Client: The target is a Lar family restriction alleviation protein from Bacillota: MDKLAHKAKSLIENLRPIQEDSKVIPFPCPRCGHDRMNRDIIKNALSRYVDVYICNQCGRDEAVRDLANLAPLPFKDWGMVKGMWR

The starting nanobody is: DVQLVESGGGLVQPGGSLRLSCAASGFTSSIYAMSWFRQAPGKEREFIGAIGLDNGEIYYAVSEKGRFTISRDNSKNTLYLQMNSLRPEDTAVYYCAAKARVPGLPYGNGKHYWGQGTLVTVSS

A model of the two together, with the target as the first chain:
């Protein structure tokens, strides 16, 4: 099993409780790093690959990749993991 | 298990039209998407488009030029591909595919099923 992928996935999953805290200003999308998250967290997309909310643009990209049988964006390349917040 | 059977392939002249069908049977309640692919001789399998069964959204490949239309018959678990203005380069084996949820795994880790394909030949 790829230990780097597990570490990246775990890092991303740790954001989920923070996303649901109504007193915290939403972080940027963990996948793309852009400030595109809806402040109402339930109006964002749920990732198909890890238990976290992502912006709707990223949700659509995941859907297309999944349905086209293309590899997902590796967790190591997510903006949150690379430290490329916007 | 899920079984997928394509039909409607054949020989057609350039400029013609053809409608492909794909019937899904077996344990179809877990299917969340159905799609069309094709593979021309000597080329890699190419995504054409898909429909998400949970939301009804249709996704086409970026390269799709609007000659093909995906639809389905909700009552029959049947997926269609309407192909218009056919050209010789559309000659390929056309495959139906489905993705099904695996309990306990996220959507993207779903199981992929393939049909055996139906040949479309576009030639004068």
């Amino acid at each position: 099993m790829d230990k780097l992928a597990h570490k990246a996935k775990s890092l991303i999953e740790n954001l989920r409780p923070i996303q649901e805290d109504s007193k915290v200003i939403p972080f940027p999308c963990p996948r793309c790093g852009h400030d595109r998250m809806n402040r109402d967290i339930i109006k964002n997309a749920l990732s198909r690959y890890v238990d976290v909310y992502i912006c709707n643009q990223c949700g659509r990209d995941e859907a297309v990749r999944d349905l086209a049988n293309l590899a997902p964006l590796p967790f190591k390349d997510w903006g949150m993991v690379k430290g490329m917040w916007r | 298990d899920v079984q997928l059977v394509e039909s409607g392939g054949g020989l057609v002249q350039p400029g013609g039209s053809l409608r492909l069908s794909c019937a899904a049977s077996g344990f179809t309640s877990s299917i969340y998407a159905m799609s069309w692919f094709r593979q021309a001789p000597g080329k890699e399998r190419e995504f054409i488009g898909a429909i998400g069964l949970d939301n009804g959204e249709i996704y086409y490949a970026v390269s799709e030029k609007g000659r093909f239309t995906i639809s389905r018959d909700n009552s029959k678990n049947t997926l269609y591909l309407q192909m218009n203005s056919l050209r010789p380069e559309d000659t390929a084996v056309y495959y139906c595919a489905a993705k099904a949820r695996v309990p306990g795994l996220p959507y993207g880790n779903g199981k992929h099923y393939w049909g055996q394909g139906t040949l479309v030949t576009v030639s004068s």

Consultant: All the structures and effects discussed here come from computation, not from experiment.

Client: Numbering sequentially along each chain, what does the binder swap E57K in CDR2 do?

Consultant: It is predicted to destabilize the complex. Glu57 only grazes target Arg60, and the lysine version has no reliable binding pose. Placing a positive charge near that arginine may cause repulsion.

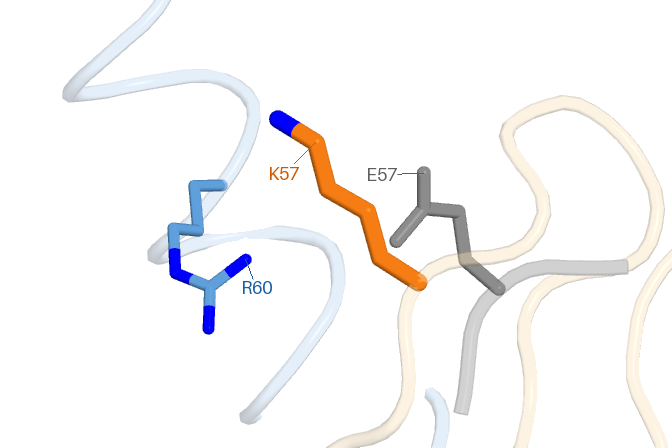
E57K is shown beside target Arg60, with the old side chain gray, the new one orange and the target blue. Only one of the repeated predictions is pictured each time, with dashes for its possible hydrogen bonds; the text follows the consensus of the predictions, so the two can differ.

Client: What about Y107W in CDR3?

Consultant: Predicted affinity is essentially unchanged, so Tyr107 stays. Either ring rests against Arg48 in a target loop, and the larger one appears to add nothing useful.

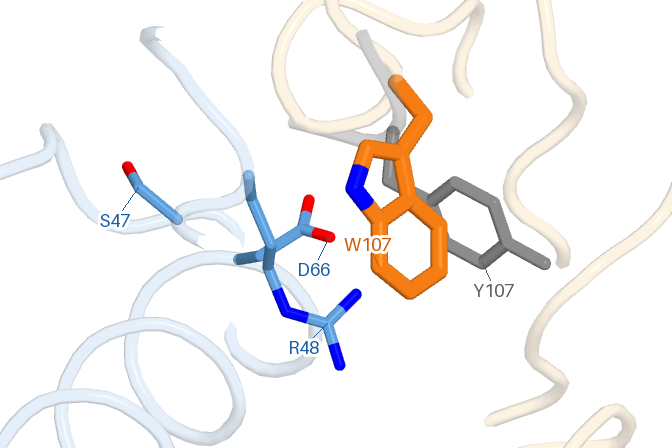
Y107W is shown with target Ser47, Arg48 and Asp66.

Client: And the same substitution in CDR1, Y32W?

Consultant: Computed binding goes down. Tyr32 lies against Asp66 on a target helix and hydrogen-bonds to it, whereas the tryptophan candidate cannot be placed with confidence. The missing hydroxyl or the extra bulk could be responsible.

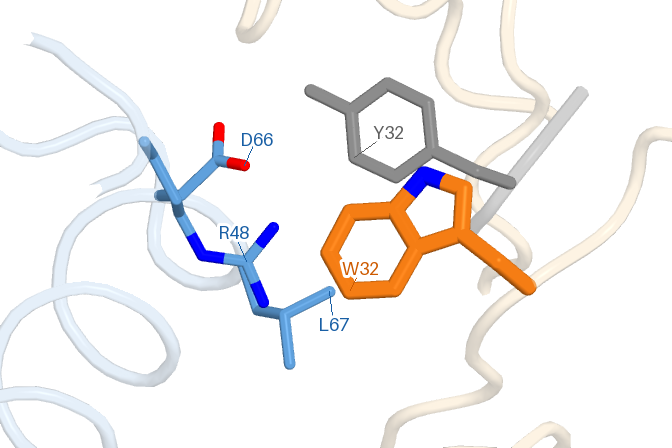
Y32W is shown with target Arg48, Asp66 and Leu67.

Client: How does A33Y, next door, fare?

Consultant: It is expected to reduce affinity, so the starting design remains the best so far. Ala33 sits against target Leu67. No dependable pose emerges with tyrosine, which suggests too little room for a ring.

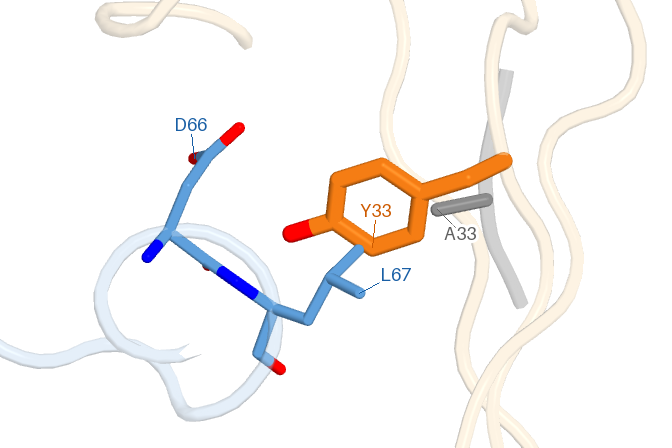
A33Y is shown with target Asp66 and Leu67.

Client: What happens with H112W in CDR3?

Consultant: Predicted affinity rises sharply, and this becomes the best design so far. His112 touches and hydrogen-bonds to target Asn69. Tryptophan does both and also reaches target Leu67, plausibly because its larger ring offers more nonpolar surface while retaining an NH donor.

Other binder residues gain contacts too. Ser35 hydrogen-bonds to the backbone of target Leu67, Phe37 meets target Asn69, and Tyr107 forms a backbone-to-backbone hydrogen bond with target Arg48. The whole interface may be seating more snugly.

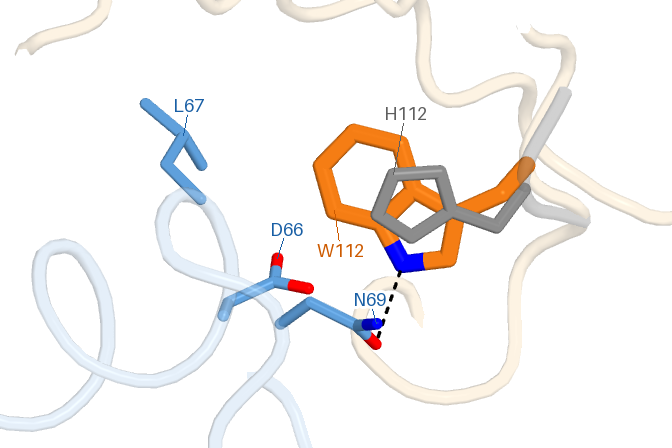
H112W is shown with target Asp66, Leu67 and Asn69.

Client: Building on that, what do P106R and Y107H do together in CDR3?

Consultant: Computed binding stays about level, and neither is kept. Pro106 leans on target Tyr49. Arginine spreads along target Arg48 through Asp51, forming a salt bridge with Asp51 and hydrogen bonds to the backbones of Ser47 and Val50. The binder's His107 still touches Arg48 but lacks tyrosine's backbone bond. Gains and losses might cancel, though this pair alone cannot show that.

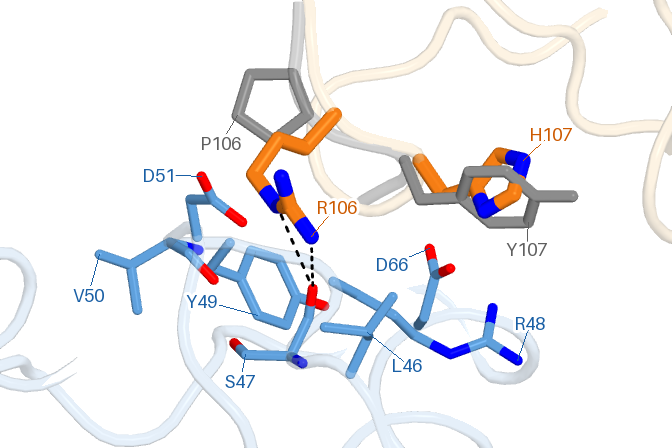
P106R and Y107H are shown with target Leu46 through Asp51, and Asp66.

Client: And N109L, in the same loop?

Consultant: Expected affinity hardly moves, so Asn109 stays. The asparagine has no consistent partner, while leucine reaches target Tyr49. That added nonpolar contact brings no evident benefit.

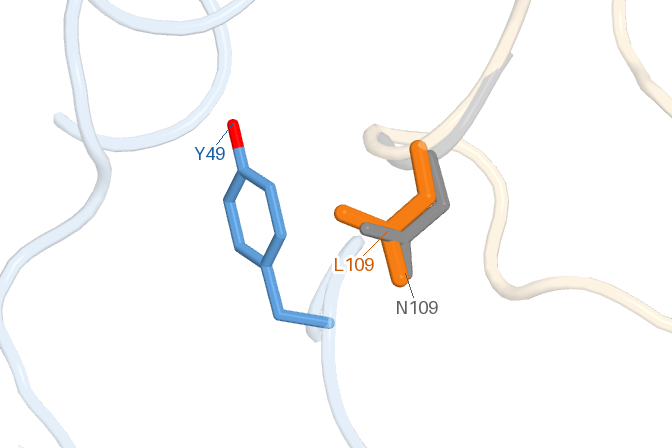
N109L is shown with target Tyr49.

Client: What does S30N in CDR1 do?

Consultant: It leaves the predicted stability much the same and is not carried forward. Neither serine nor asparagine makes lasting contact with the target, which probably explains the indifference.

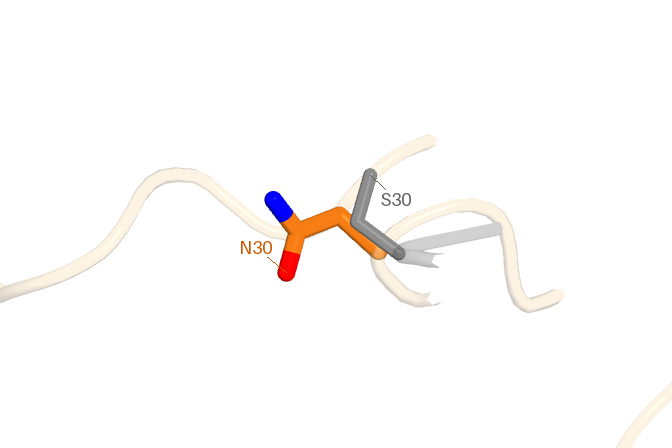
S30N is shown with no target residue near enough to draw.

Client: How about A33G in CDR1 with G52D in CDR2?

Consultant: The pair is predicted to stabilize the complex, and both swaps join H112W in the best design so far. Gly52 only brushes target Leu67, whereas aspartate forms a salt bridge with target Arg48. At binder position 33, removing the methyl group gives up most of the contact with Leu67. The new charge pairing is a plausible source of the gain, but neither swap is assessed alone.

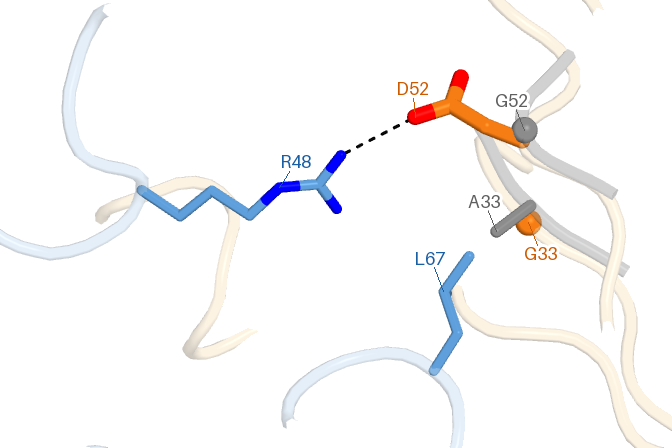
G52D and A33G are shown with target Arg48 and Leu67.

Client: What if Y32W is combined with G33A, restoring that alanine?

Consultant: Predicted affinity falls steeply, and both are dropped. Tyr32's hydrogen bond to target Asp66 and Gly33's faint contact with target Leu67 give way to an uncertain pose. This agrees with the earlier Y32W result, although alanine may contribute by crowding the larger ring.

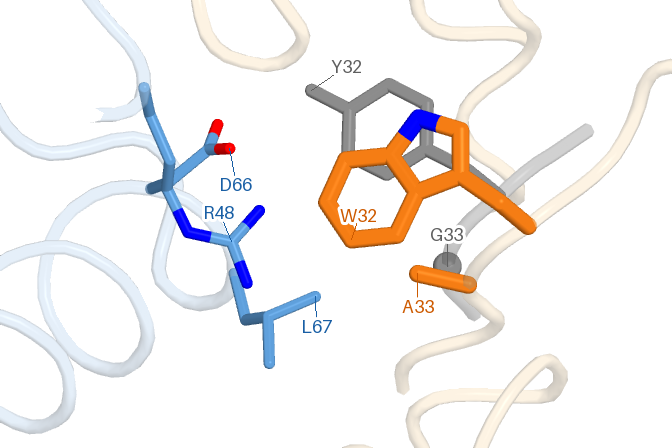
Y32W and G33A are shown with target Arg48, Asp66 and Leu67.

Client: Back in CDR3, what comes of Y107L?

Consultant: Computed binding goes up, making this candidate the best design so far. Like tyrosine, leucine lies against target Arg48 and shares a backbone hydrogen bond with it, so the contacts do not explain the gain. Since tryptophan offered no advantage earlier, a branched aliphatic side chain may simply fit arginine's hydrocarbon stem better than a ring does.

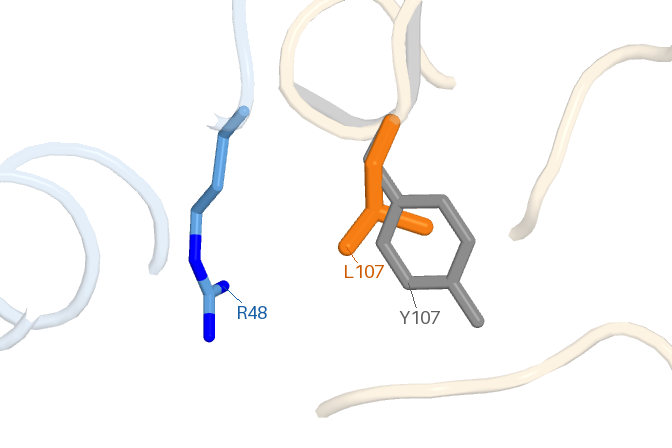
Y107L is shown with target Arg48.

Client: What about Y32L in CDR1 plus Y59N in CDR2?

Consultant: Together they are expected to reduce affinity greatly, so both tyrosines stay. Leu32 loses the hydrogen bond and packing with target Asp66 and merely skims target Leu67. Tyr59 covers the target's helical Arg60, Ala63, Val64 and Leu67, while the smaller asparagine only hydrogen-bonds to Arg60 and touches Val64.

Elsewhere, binder Asp52 gains contact with Leu67, but framework Phe47 loses it, and binder Pro106 parts from target Tyr49. Both swaps strip contacts from the helix, so the loss cannot be assigned to just one.

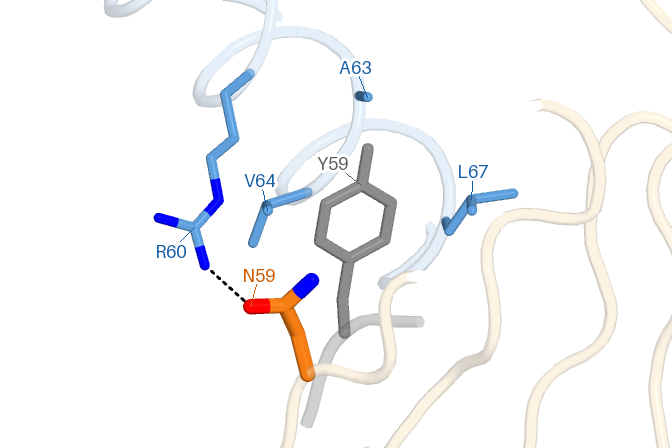
Y59N is shown with target Arg60, Ala63, Val64 and Leu67.

Client: And D52L in CDR2 with N109V in CDR3?

Consultant: This candidate is predicted to destabilize the complex and is set aside. Leu52 trades the salt bridge with target Arg48 for nonpolar contact with target Leu67. Binder position 109 scarcely reaches target Tyr49 as either asparagine or valine. The lost salt bridge is therefore the likelier cause, though the swaps are not separated.

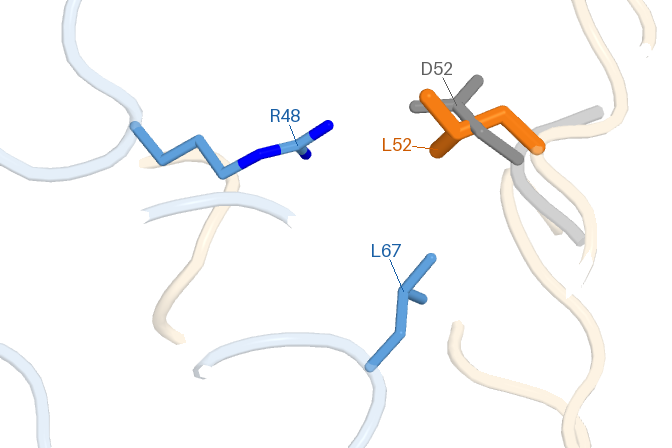
D52L is shown with target Arg48 and Leu67.

Client: What does L107G do in CDR3?

Consultant: Predicted affinity falls, so Leu107 remains. Glycine loses the packing and backbone bond with target Arg48, keeping only glancing contact with it and Tyr49. The binder's Gly108 also loses its backbone bond to Arg48, and Pro106 comes away from Tyr49. Glycine's flexibility and lack of a side chain probably loosen this stretch of the loop.

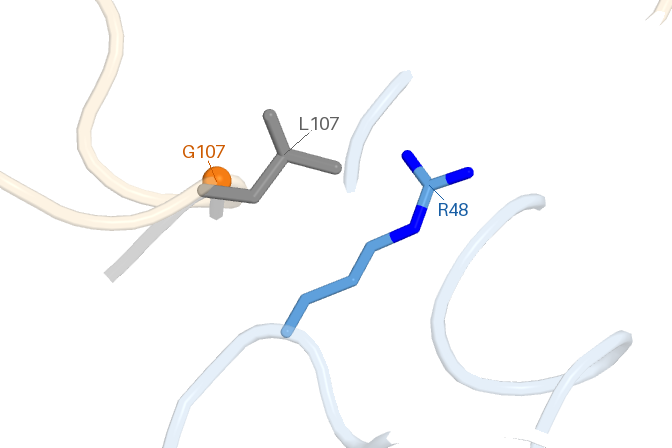
L107G is shown with target Arg48.

Client: How does P106R behave on its own?

Consultant: Computed binding is about the same, and proline stays. Arginine preserves the contact with target Tyr49, adds a salt bridge to target Asp51, and hydrogen-bonds to the target backbone at Ser47 and Val50. The cost of ordering a long, charged side chain and removing its water may offset those additions.

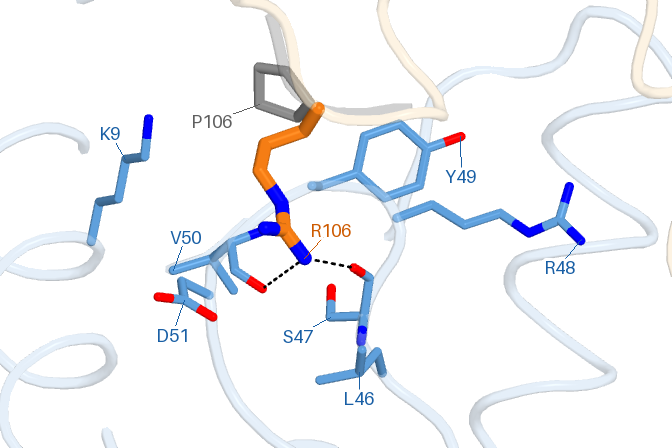
P106R is shown with target Lys9 and Leu46 through Asp51.

Client: And D52E in CDR2?

Consultant: Predicted affinity holds steady, so Asp52 is retained. Glutamate keeps the salt bridge with target Arg48 and also touches target Leu67. Alongside the leucine candidate, this suggests that charge matters more here than length or extra packing.

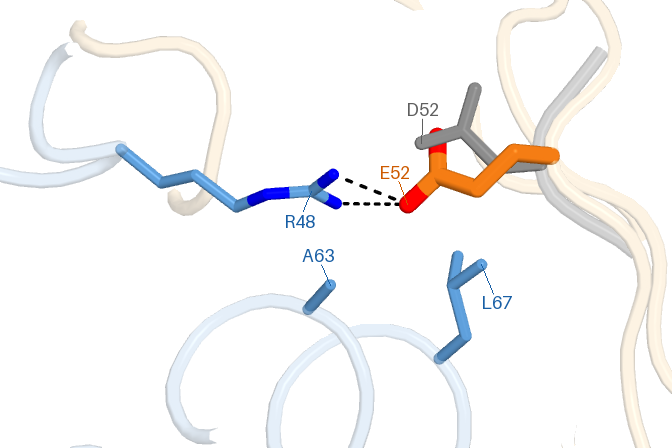
D52E is shown with target Arg48, Ala63 and Leu67.

Client: Which design is best overall?

Consultant: It is the one carrying A33G, G52D, Y107L and H112W, with a confidently modelled interface and predicted binding far above the start. Its sequence is: DVQLVESGGGLVQPGGSLRLSCAASGFTSSIYGMSWFRQAPGKEREFIGAIDLDNGEIYYAVSEKGRFTISRDNSKNTLYLQMNSLRPEDTAVYYCAAKARVPGLPLGNGKWYWGQGTLVTVSS

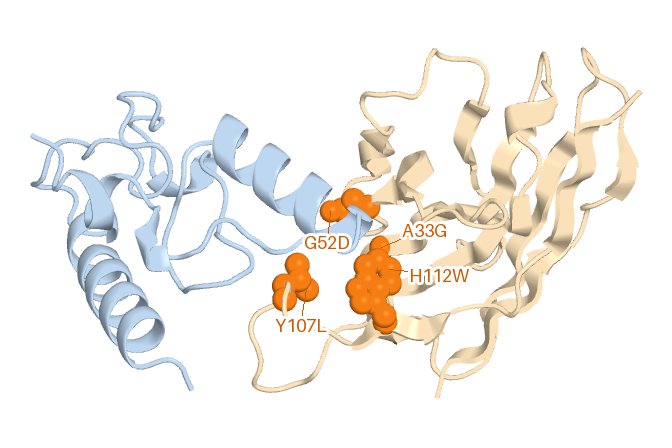
The final complex is shown with the target pale blue, the binder pale orange and the side chains that differ from the start as orange spheres.

Client: So what does this target want from a binder?

Consultant: The predictions favor gripping two features. The first is the target's helical stretch from Arg60 to Ala68, with Asn69 just beyond. There, binder Tyr59 supplies a broad aromatic face, while Phe37, Phe47 and Ala50 provide nonpolar surface around target Leu67 and Ala68. Binder position 112 favors tryptophan, which combines packing with a hydrogen bond. Target Asp66 takes polar partners: a hydrogen bond from Tyr32 and a salt bridge from Lys99.

The second is the target loop at Arg48 and Tyr49. Here the predictions favor a binder with an acidic side chain at 52, leucine at 107, and backbone hydrogen bonds from 107 and 108 to Arg48. Either proline or arginine at 106 can cover Tyr49.

On the binder, they argue against tryptophan at 32, a bulky ring at 33, lysine at 57, glycine at 107, and shrinking Tyr32 and Tyr59 together. Extra contacts from positions 106 and 109 bring no clear gain in predicted affinity.